# Mutating an antibody Fv against PurS

The target is the bacterial phosphoribosylformylglycinamidine synthase subunit PurS.

Target sequence: MTTQADGAKRWLAQVYVSLKPAVNDPQGLAVRDGLHMLGYDEVDGVRVGKYLTLTLSAPDQATAEARVAAMCEQLLANPVMERYEFQVSEADGEAQPRGEG

Starting Fv, numbered sequentially along each chain: VH: EVQLVQSGAEVKKPGSSVKVSCKASGYSFISRELHWVRQAPGQGLEWIGEINPASGTAKYNQKFKDRATLTVDKSTSTAYMELSSLRSEDTAVYYCARLPWFFPDIPEIVWGQGTLVTVSS VL: DIQMTQSPSSVSASVGDRVTITCKASQSINNYLAWYQQKPGKSPKLLIYKSPGLRSGVPSRFSDSGSGTDFTLTISSLQPEDFATYFCQQDYSDSITFGGGTKVEIK

Predicted structure:
């Protein structure tokens, strides 16, 4: 029985999702209208997006990237209305111990 | 450092095809779209299309839709642009590029060095 | 496709001159416009993205204005390194288009 993935590393994925420019943004319009009600009439427009940070385990960066891309295609972004990009880096190493009995 | 390194110049006859390569390094190749743009001598820039390296899905400028094919090889982090049925008007420098999209990439907008394709008899 | 009409096609100017370049979109692109500088034999370099609200580390003599369909790039005091060709680009639609370019030449 092989041990779990020798060389498995922790990765940070920073995922950015926004509506395509031509797509209406009702949430952004509501925020703009709210800002106008509070006296911020100088705000011409608001566009709302998602910034997701994921931590995941994978043996190497290429594997981590492939998994994050699949997550974007299947769940994190709607490919009809949104576009995405991401960055994957090795996670900074301040993990708390988990197995303290 | 982020780099896009393209294949060398090519001389082609009318009616043939050309395939230009673009090898990416210094970033996660499948994490963002890659664009192809050309520039005829003394002329402006013309967008050919874009490819999502993760899905392999491409979008094309309508002018090129029937002649251009964008592909990627994820294992080598290399994008390809193939243009068929070449004519003299296709003589241009062809660029691959990461074009501006979202704040995290500013100032890391990157263009390849360009590939001159000359179409002549 | 969204047509980007850029003017003038060329301008002759001296160091210290104020240069104004315009770009007109065939339909509203809101502020999804970029300006590029290209020197001979070099790849384009991004100057400004999402005009007028964004600058990419560009010298203060470069400024932009406009939204919707009419956009302007201004160089307030032309320097020797500014002699180049300038392009606008929209990315509002799925089909990116560029302006025809403006060549800024030494007088």
């Amino acid at each position: 029985m092989t041990t779990q993935a020798d060389g498995a590393k922790r990765w940070l994925a920073q995922v950015y999702v926004s509506l395509k420019p031509a797509v209406n943004d009702p949430q952004g319009l509501a925020v703009r209208d709210g800002l106008h009600m509070l006296g911020y009439d100088e705000v011409d427009g608001v566009r709302v997006g998602k910034y997701l940070t994921l931590t995941l385990s994978a043996p190497d960066q290429a594997t981590a990237e492939a998994r994050v891309a699949a997550m974007c295609e299947q769940l994190l972004a709607n490919p009809v209305m949104e576009r995405y990009e991401f960055q994957v880096s090795e996670a900074d190493g301040e993990a708390q111990p988990r197995g303290e009995g | 450092e982020v780099q896009l390194v393209q294949s060398g110049a090519e001389v082609k006859k009318p009616g043939s095809s050309v395939k230009v390569s673009c090898k990416a390094s210094g970033y996660s190749f499948i994490s963002r779209e890659l664009h192809w743009v050309r520039q005829a001598p003394g002329q402006g820039l013309e967008w050919i299309g874009e490819i999502n390296p993760a899905s392999g899905t491409a979008k094309y400028n309508q002018k090129f839709k029937d002649r251009a094919t964008l592909t990627v090889d994820k294992s080598t982090s290399t994008a390809y642009m193939e243009l068929s049925s070449l004519r003299s008007e296709d003589t241009a420098v062809y660029y691959c590029a990461r074009l501006p999209w979202f704040f995290p990439d500013i100032p890391e907008i990157v263009w390849g060095q360009g590939t001159l394709v000359t179409v002549s008899s | 496709d969204i047509q980007m009409t850029q003017s003038p096609s060329s301008v002759s100017a001296s160091v210290g001159d104020r240069v104004t370049i315009t770009c007109k979109a065939s339909q509203s692109i809101n502020n999804y416009l970029a300006w590029y500088q290209q020197k001979p034999g070099k790849s384009p370099k991004l100057l400004i993205y999402k005009s007028p609200g964004l600058r990419s580390g560009v010298p203060s003599r470069f400024s932009d204005s406009g939204s919707g369909t009419d956009f302007t790039l201004t160089i307030s005091s032309l320097q020797p390194e500014d002699f180049a060709t300038y392009f606008c680009q929209q990315d509002y639609s799925d089909s990116i288009t560029f302006g025809g370019g403006t060549k800024v030449e030494i007088k």

All structures and changes in binding described here come from computation, with none measured experimentally.

## The helix contacts and neighboring loops

The first mutant has arginine in place of VH Ser28 in CDR-H1 and glycine in place of VH Ser55 in CDR-H2, and it underperforms the starting design in silico. Originally, VH Ser28 hydrogen-bonds to Glu65 on a target helix, while VH Ser55 grazes target Glu73. An arginine might seem suited to this acidic surface, but the mutant cannot be placed reliably on the target, so its contacts offer no explanation. The starting design remains the template, the best design so far and the basis for the next mutant.

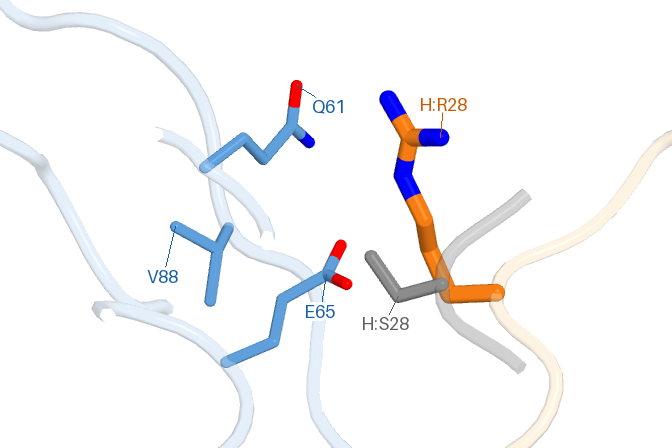
Arginine in place of VH Ser28 is shown near target Gln61, Glu65 and Val88, with the old side chain gray, the new one orange and target residues blue. Here and below, any dashes link polar atoms that lie close in one sampled model; the text counts only contacts that most of the models share.

Leucine in place of VH Ala54 in CDR-H2, together with isoleucine in place of VL Tyr92 in CDR-L3, is predicted to impair binding severely. In the template, the small alanine only brushes target Ala69 and Tyr84, and the tyrosine rests against target loop residues Pro21 and Ala22. Crowding at the first site or loss of the ring at the second could be responsible, but the mutant's binding mode is too uncertain to tell. Neither mutation is kept.

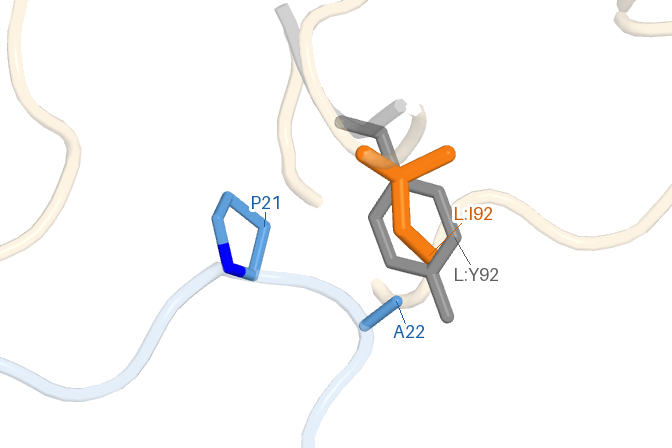
Isoleucine in place of VL Tyr92 is shown with target Pro21 and Ala22.

Combining isoleucine in place of VH Ala54 with methionine in place of VH Phe102 in CDR-H3 is predicted to be deleterious. The phenylalanine had lain against target Tyr16, and no dependable arrangement emerges for the new side chains. Both mutants that enlarge VH Ala54 fare poorly, which may indicate limited room, although each carries another mutation that could be the cause. The template stands.

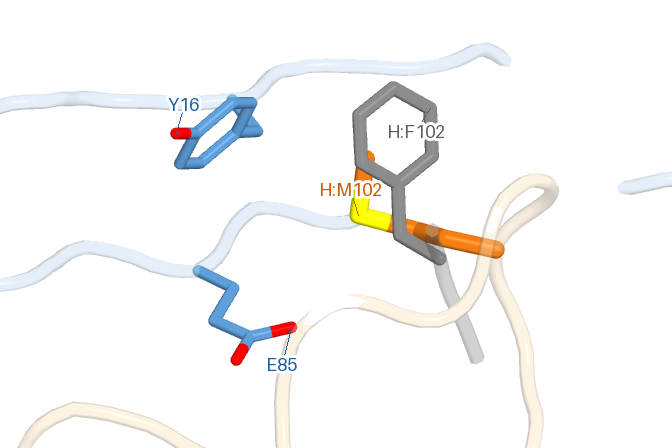
Methionine in place of VH Phe102 is shown with target Tyr16 and Glu85.

Arginine in place of VH Asn52 in CDR-H2 is predicted to improve binding. The asparagine's hydrogen bond to target Glu73 gives way to packing between the arginine and target Tyr84. The Fv also shifts on the target, and VH Glu33 gains a salt bridge to target Arg83. The benefit may therefore come from the new seating as well as the longer side chain. This mutant becomes the template.

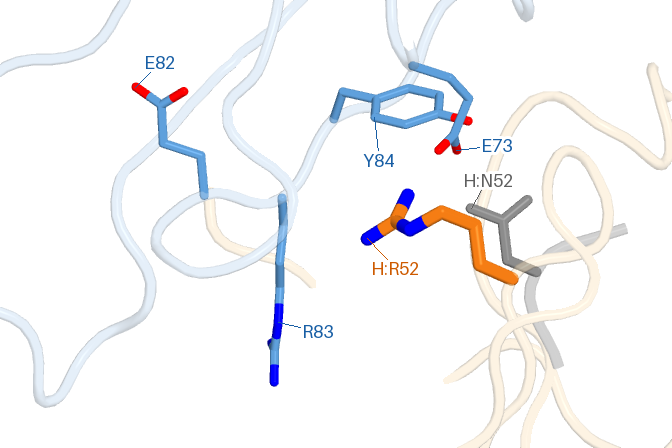
Arginine in place of VH Asn52 is shown among target Glu73, Glu82, Arg83 and Tyr84.

Phenylalanine in place of VL Tyr92 is predicted to be neutral. Either ring lies against target Pro21 and Ala22, suggesting that the tyrosine hydroxyl adds little on this nonpolar patch. The salt bridge from VH Glu33 to target Arg83 disappears without an evident net cost. The template keeps its tyrosine.

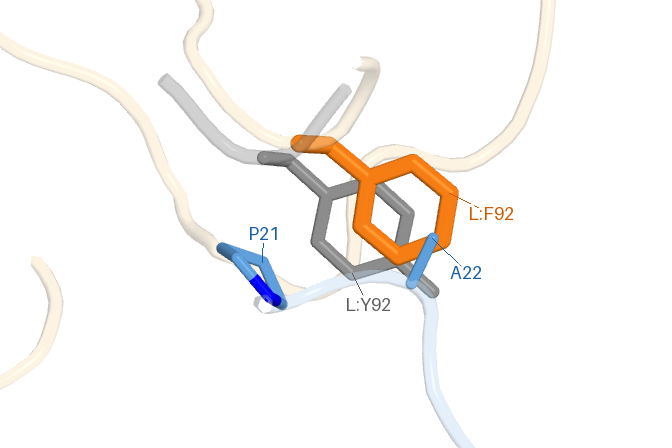
Phenylalanine in place of VL Tyr92 is shown beside target Pro21 and Ala22.

With leucine in place of VH Ile30 in CDR-H1, the next mutant outperforms the template in silico. Isoleucine touches Glu65, Ala66 and Ala69 on the target helix, whereas leucine confines itself to the alanines, a natural match for a hydrocarbon side chain. Elsewhere, VH Arg98 gains a salt bridge to target Glu85, while VH Glu33 loses its bridge to target Arg83. Better helix packing, the exchange of charge pairs, or both may explain the result. The leucine is carried forward.

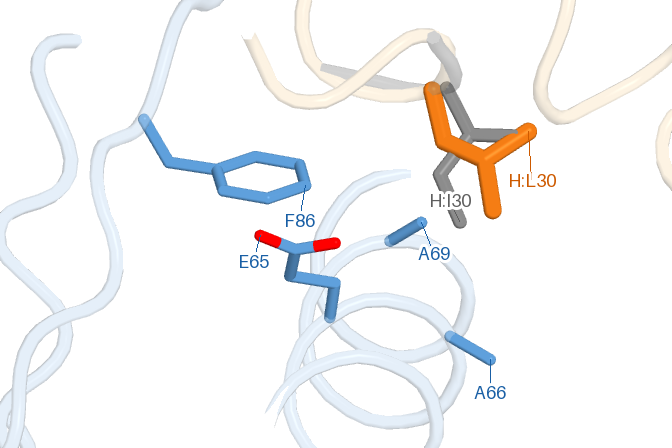
Leucine in place of VH Ile30 is shown with target Glu65, Ala66, Ala69 and Phe86.

## CDR-H1 and CDR-H3 along the strands and helix

Tyrosine in place of VH Ser31 in CDR-H1 is predicted to be strongly deleterious. Both residues contact Phe86 on a target strand, but with tyrosine the bridge from VH Arg98 to target Glu85 is lost. A new one between VL Asp94 and target Lys20 evidently does not compensate. The bulky ring probably disturbs the close approach that serine allows, and the mutation is dropped.

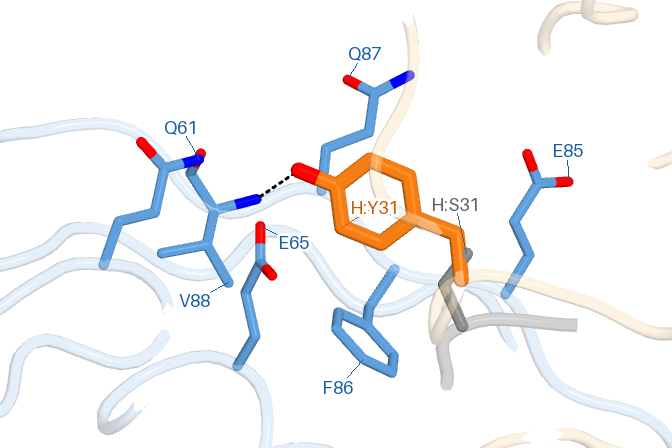
Tyrosine in place of VH Ser31 is shown near target Glu65, Glu85, Phe86 and Gln87.

Valine in place of VH Phe103 and leucine in place of VH Ile106, both in CDR-H3, leave predicted binding about the same. Before and after, both positions contact target Tyr16, and VH position 106 also reaches target Glu85. This stretch of the loop appears to tolerate different hydrophobic shapes. The template is unchanged.

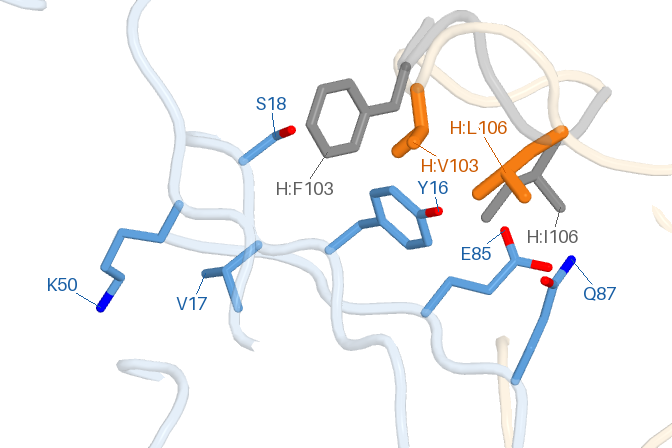
Valine in place of VH Phe103 and leucine in place of VH Ile106 are shown with target Tyr16, Val17, Ser18 and Glu85.

Alanine in place of VH Ser28, paired with arginine in place of VH Glu108 in CDR-H3, is predicted to be beneficial. The alanine sits against target Glu65, as serine does in this template. The glutamate had no lasting target contact, while the arginine just reaches target Glu85 and Gln87. Reversing a negative charge near target Glu85 plausibly helps, though the effects of the two mutations cannot be separated. Both enter the template.

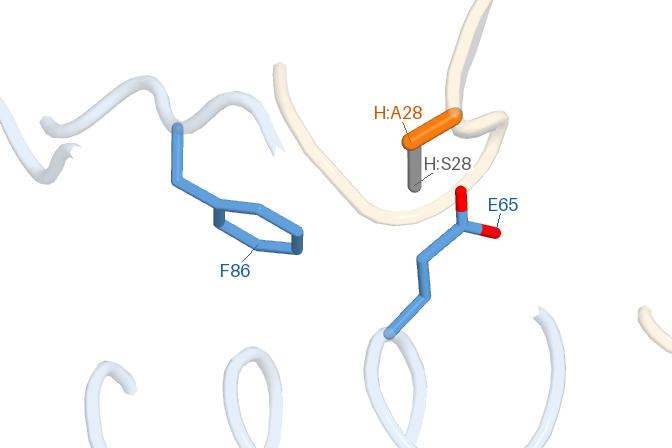
Alanine in place of VH Ser28 is shown with target Glu65 and Phe86.

## The aromatic contacts of CDR-L1 and CDR-H3

Tryptophan in place of VL Tyr32 in CDR-L1 is predicted to be neutral. The larger ring preserves the contact with target Pro21 and extends to target Arg47. That extra reach brings no clear advantage, for reasons the contacts do not reveal, and the template retains tyrosine.

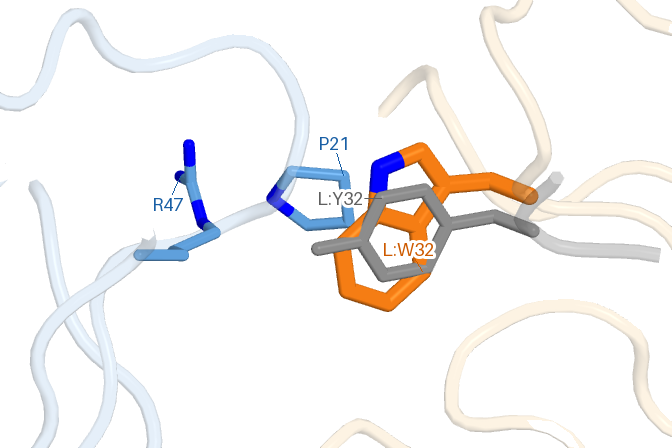
Tryptophan in place of VL Tyr32 is shown with target Pro21 and Arg47.

A mutant with tryptophan in place of VL Tyr32 and leucine in place of VL Ser95 in CDR-L3 performs about as well as the template in silico. The tryptophan again spans target Pro21 and Arg47, while neither serine nor leucine engages the target consistently. VH Ser55 loses its packing against target Glu73, apparently with little consequence. Neither mutation is adopted.

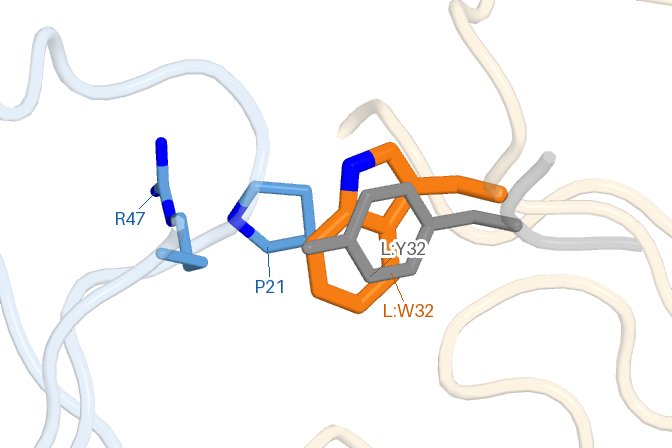
Tryptophan in place of VL Tyr32 is shown in this double mutant beside target Pro21 and Arg47.

Tyrosine in place of VH Ser31, now with threonine in place of VH Trp101 in CDR-H3, underperforms by a wide margin in silico. The tryptophan's broad contact across target Arg83, Tyr84 and Glu85 shrinks to a threonine hydrogen bond with Glu85. The tyrosine touches target Glu85 as well as Phe86, and VH Phe103 also reaches that glutamate. Once more, VH Arg98 loses its bridge to target Glu85 as VL Asp94 pairs with target Lys20. Because the tyrosine alone was very damaging in an earlier template, the cost of the threonine is unknown. Both are discarded.

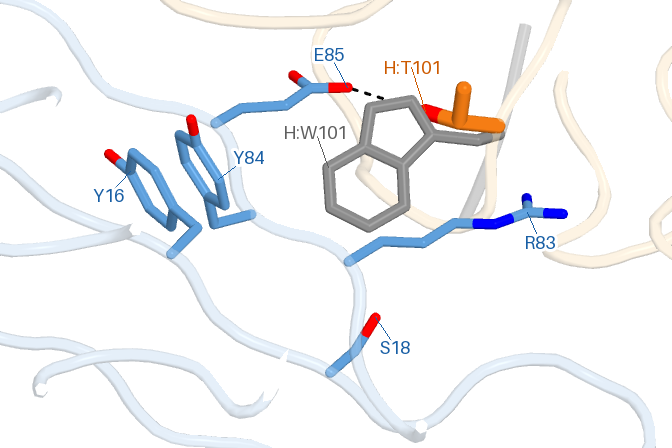
Threonine in place of VH Trp101 is shown with target Tyr16, Ser18, Arg83, Tyr84 and Glu85.

Predicted binding hardly changes with phenylalanine in place of VH Trp101. The smaller ring covers the same stretch of target Arg83, Tyr84 and Glu85, so an aromatic face seems sufficient here without the full indole. Tryptophan stays in the template.

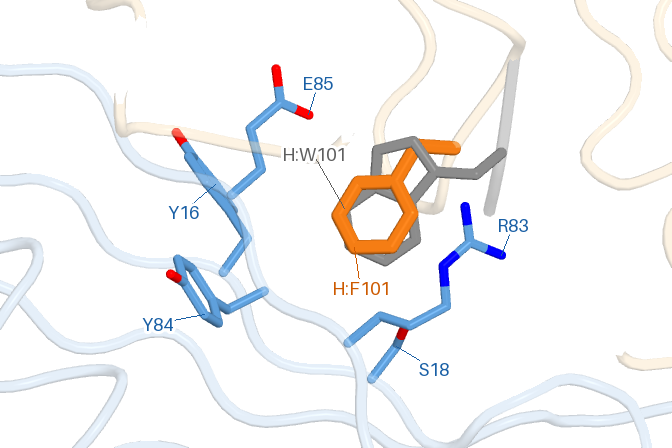
Phenylalanine in place of VH Trp101 is shown with target Tyr16, Ser18, Arg83, Tyr84 and Glu85.

## Around target Glu85 and Lys20

Histidine in place of VH Arg108 is predicted to be neutral. Like arginine, it makes only glancing contact with target Glu85 and Gln87. Histidine is mostly uncharged at neutral pH, so if this position contributed to the earlier gain, removing the glutamate may have mattered more than adding a positive charge. The template keeps arginine.

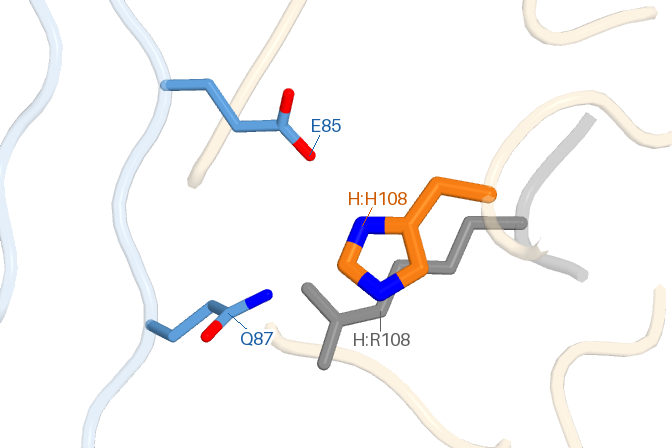
Histidine in place of VH Arg108 is shown near target Glu85 and Gln87.

The next mutant combines glutamine in place of VH Lys59 in CDR-H2, lysine in place of VH Pro107 in CDR-H3 and tryptophan in place of VL Tyr32, and it is predicted to improve binding. VH Lys59 had sat close to the like-charged target Lys20, which the neutral glutamine touches lightly. VH position 107 has no persistent target contact in either form, and the tryptophan again adds target Arg47 to the Pro21 contact. VH Glu50 also gains a salt bridge to target Arg83. Since the tryptophan alone was neutral, relief of charge repulsion is an attractive explanation, but a change in loop flexibility or a joint effect remains possible. All three mutations join the template.

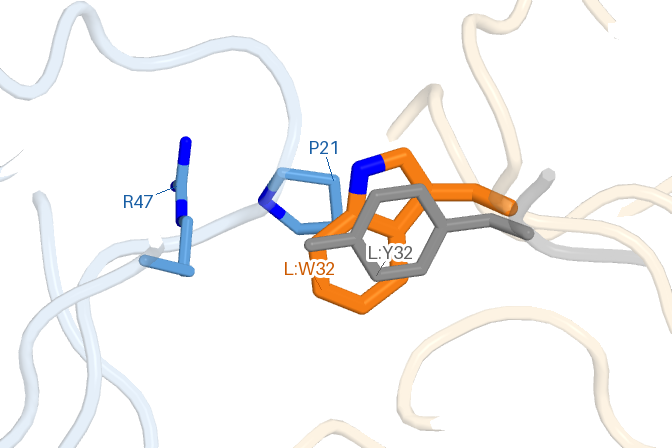
Tryptophan in place of VL Tyr32 is shown in this triple mutant with target Pro21 and Arg47.

Tryptophan in place of VH Arg32 in CDR-H1 is predicted to impair binding greatly. Arginine both lies against target Glu85 and forms a salt bridge with it, whereas tryptophan preserves only the packing. That glutamate also loses its bridge to VH Arg98 and its hydrogen bond to VH Trp101, which in turn parts from target Tyr16. A bulky neutral ring thus seems to unsettle a whole polar network, and the arginine is retained.

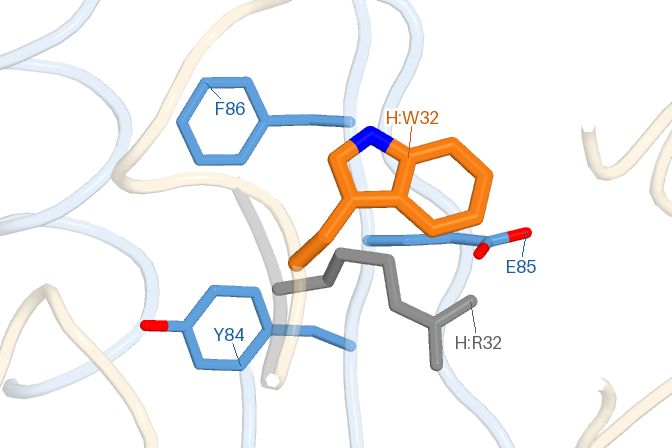
Tryptophan in place of VH Arg32 is shown with target Tyr84, Glu85 and Phe86.

## The whole interface

The best design overall carries VH Ala28, Leu30, Arg52, Gln59, Lys107 and Arg108, together with VL Trp32. It far outperforms the starting Fv in silico, and its interface is modelled with confidence.

Final sequence: VH: EVQLVQSGAEVKKPGSSVKVSCKASGYAFLSRELHWVRQAPGQGLEWIGEIRPASGTAQYNQKFKDRATLTVDKSTSTAYMELSSLRSEDTAVYYCARLPWFFPDIKRIVWGQGTLVTVSS VL: DIQMTQSPSSVSASVGDRVTITCKASQSINNWLAWYQQKPGKSPKLLIYKSPGLRSGVPSRFSDSGSGTDFTLTISSLQPEDFATYFCQQDYSDSITFGGGTKVEIK

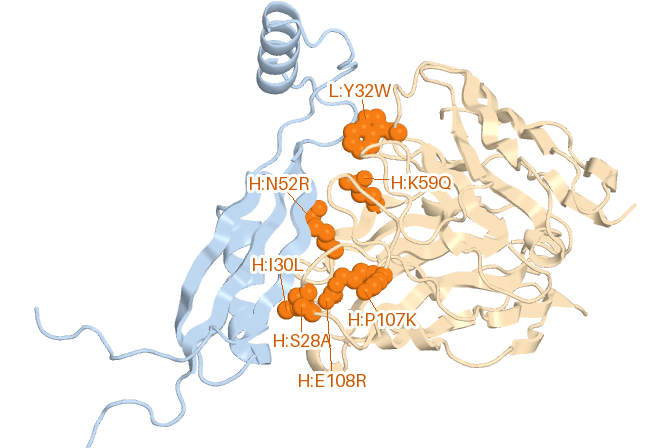
The final complex is shown with the target pale blue, the Fv pale orange and the side chains that differ from the start as orange spheres.

The predictions favor a binder centered on the target strand from Arg83 to Phe86. Positive side chains at VH positions 32 and 98 pair with target Glu85, while VH Glu33, VH Glu50 and VL Asp94 pair with target Arg83. An aromatic ring at VH position 101, either tryptophan or phenylalanine, covers the strand, and the small VH Ser31 makes a backbone hydrogen bond with target Phe86.

Around this core, the models favor leucine at VH position 30 against the target's helix alanines, and arginine at VH position 52, which in the final complex rests on target Tyr84 and pairs with target Glu73. Hydrophobic VH Phe102 and Phe103 cover the strands around target Ser18, and rings at VL positions 32 and 92 meet target Pro21. With less certainty, the predictions also favor a small residue at VH position 28, a neutral one at VH position 59 and a nonacidic one at VH position 108. They argue against bulk at VH position 31, possibly also at VH position 54, and against mutations that break the salt bridges to target Glu85.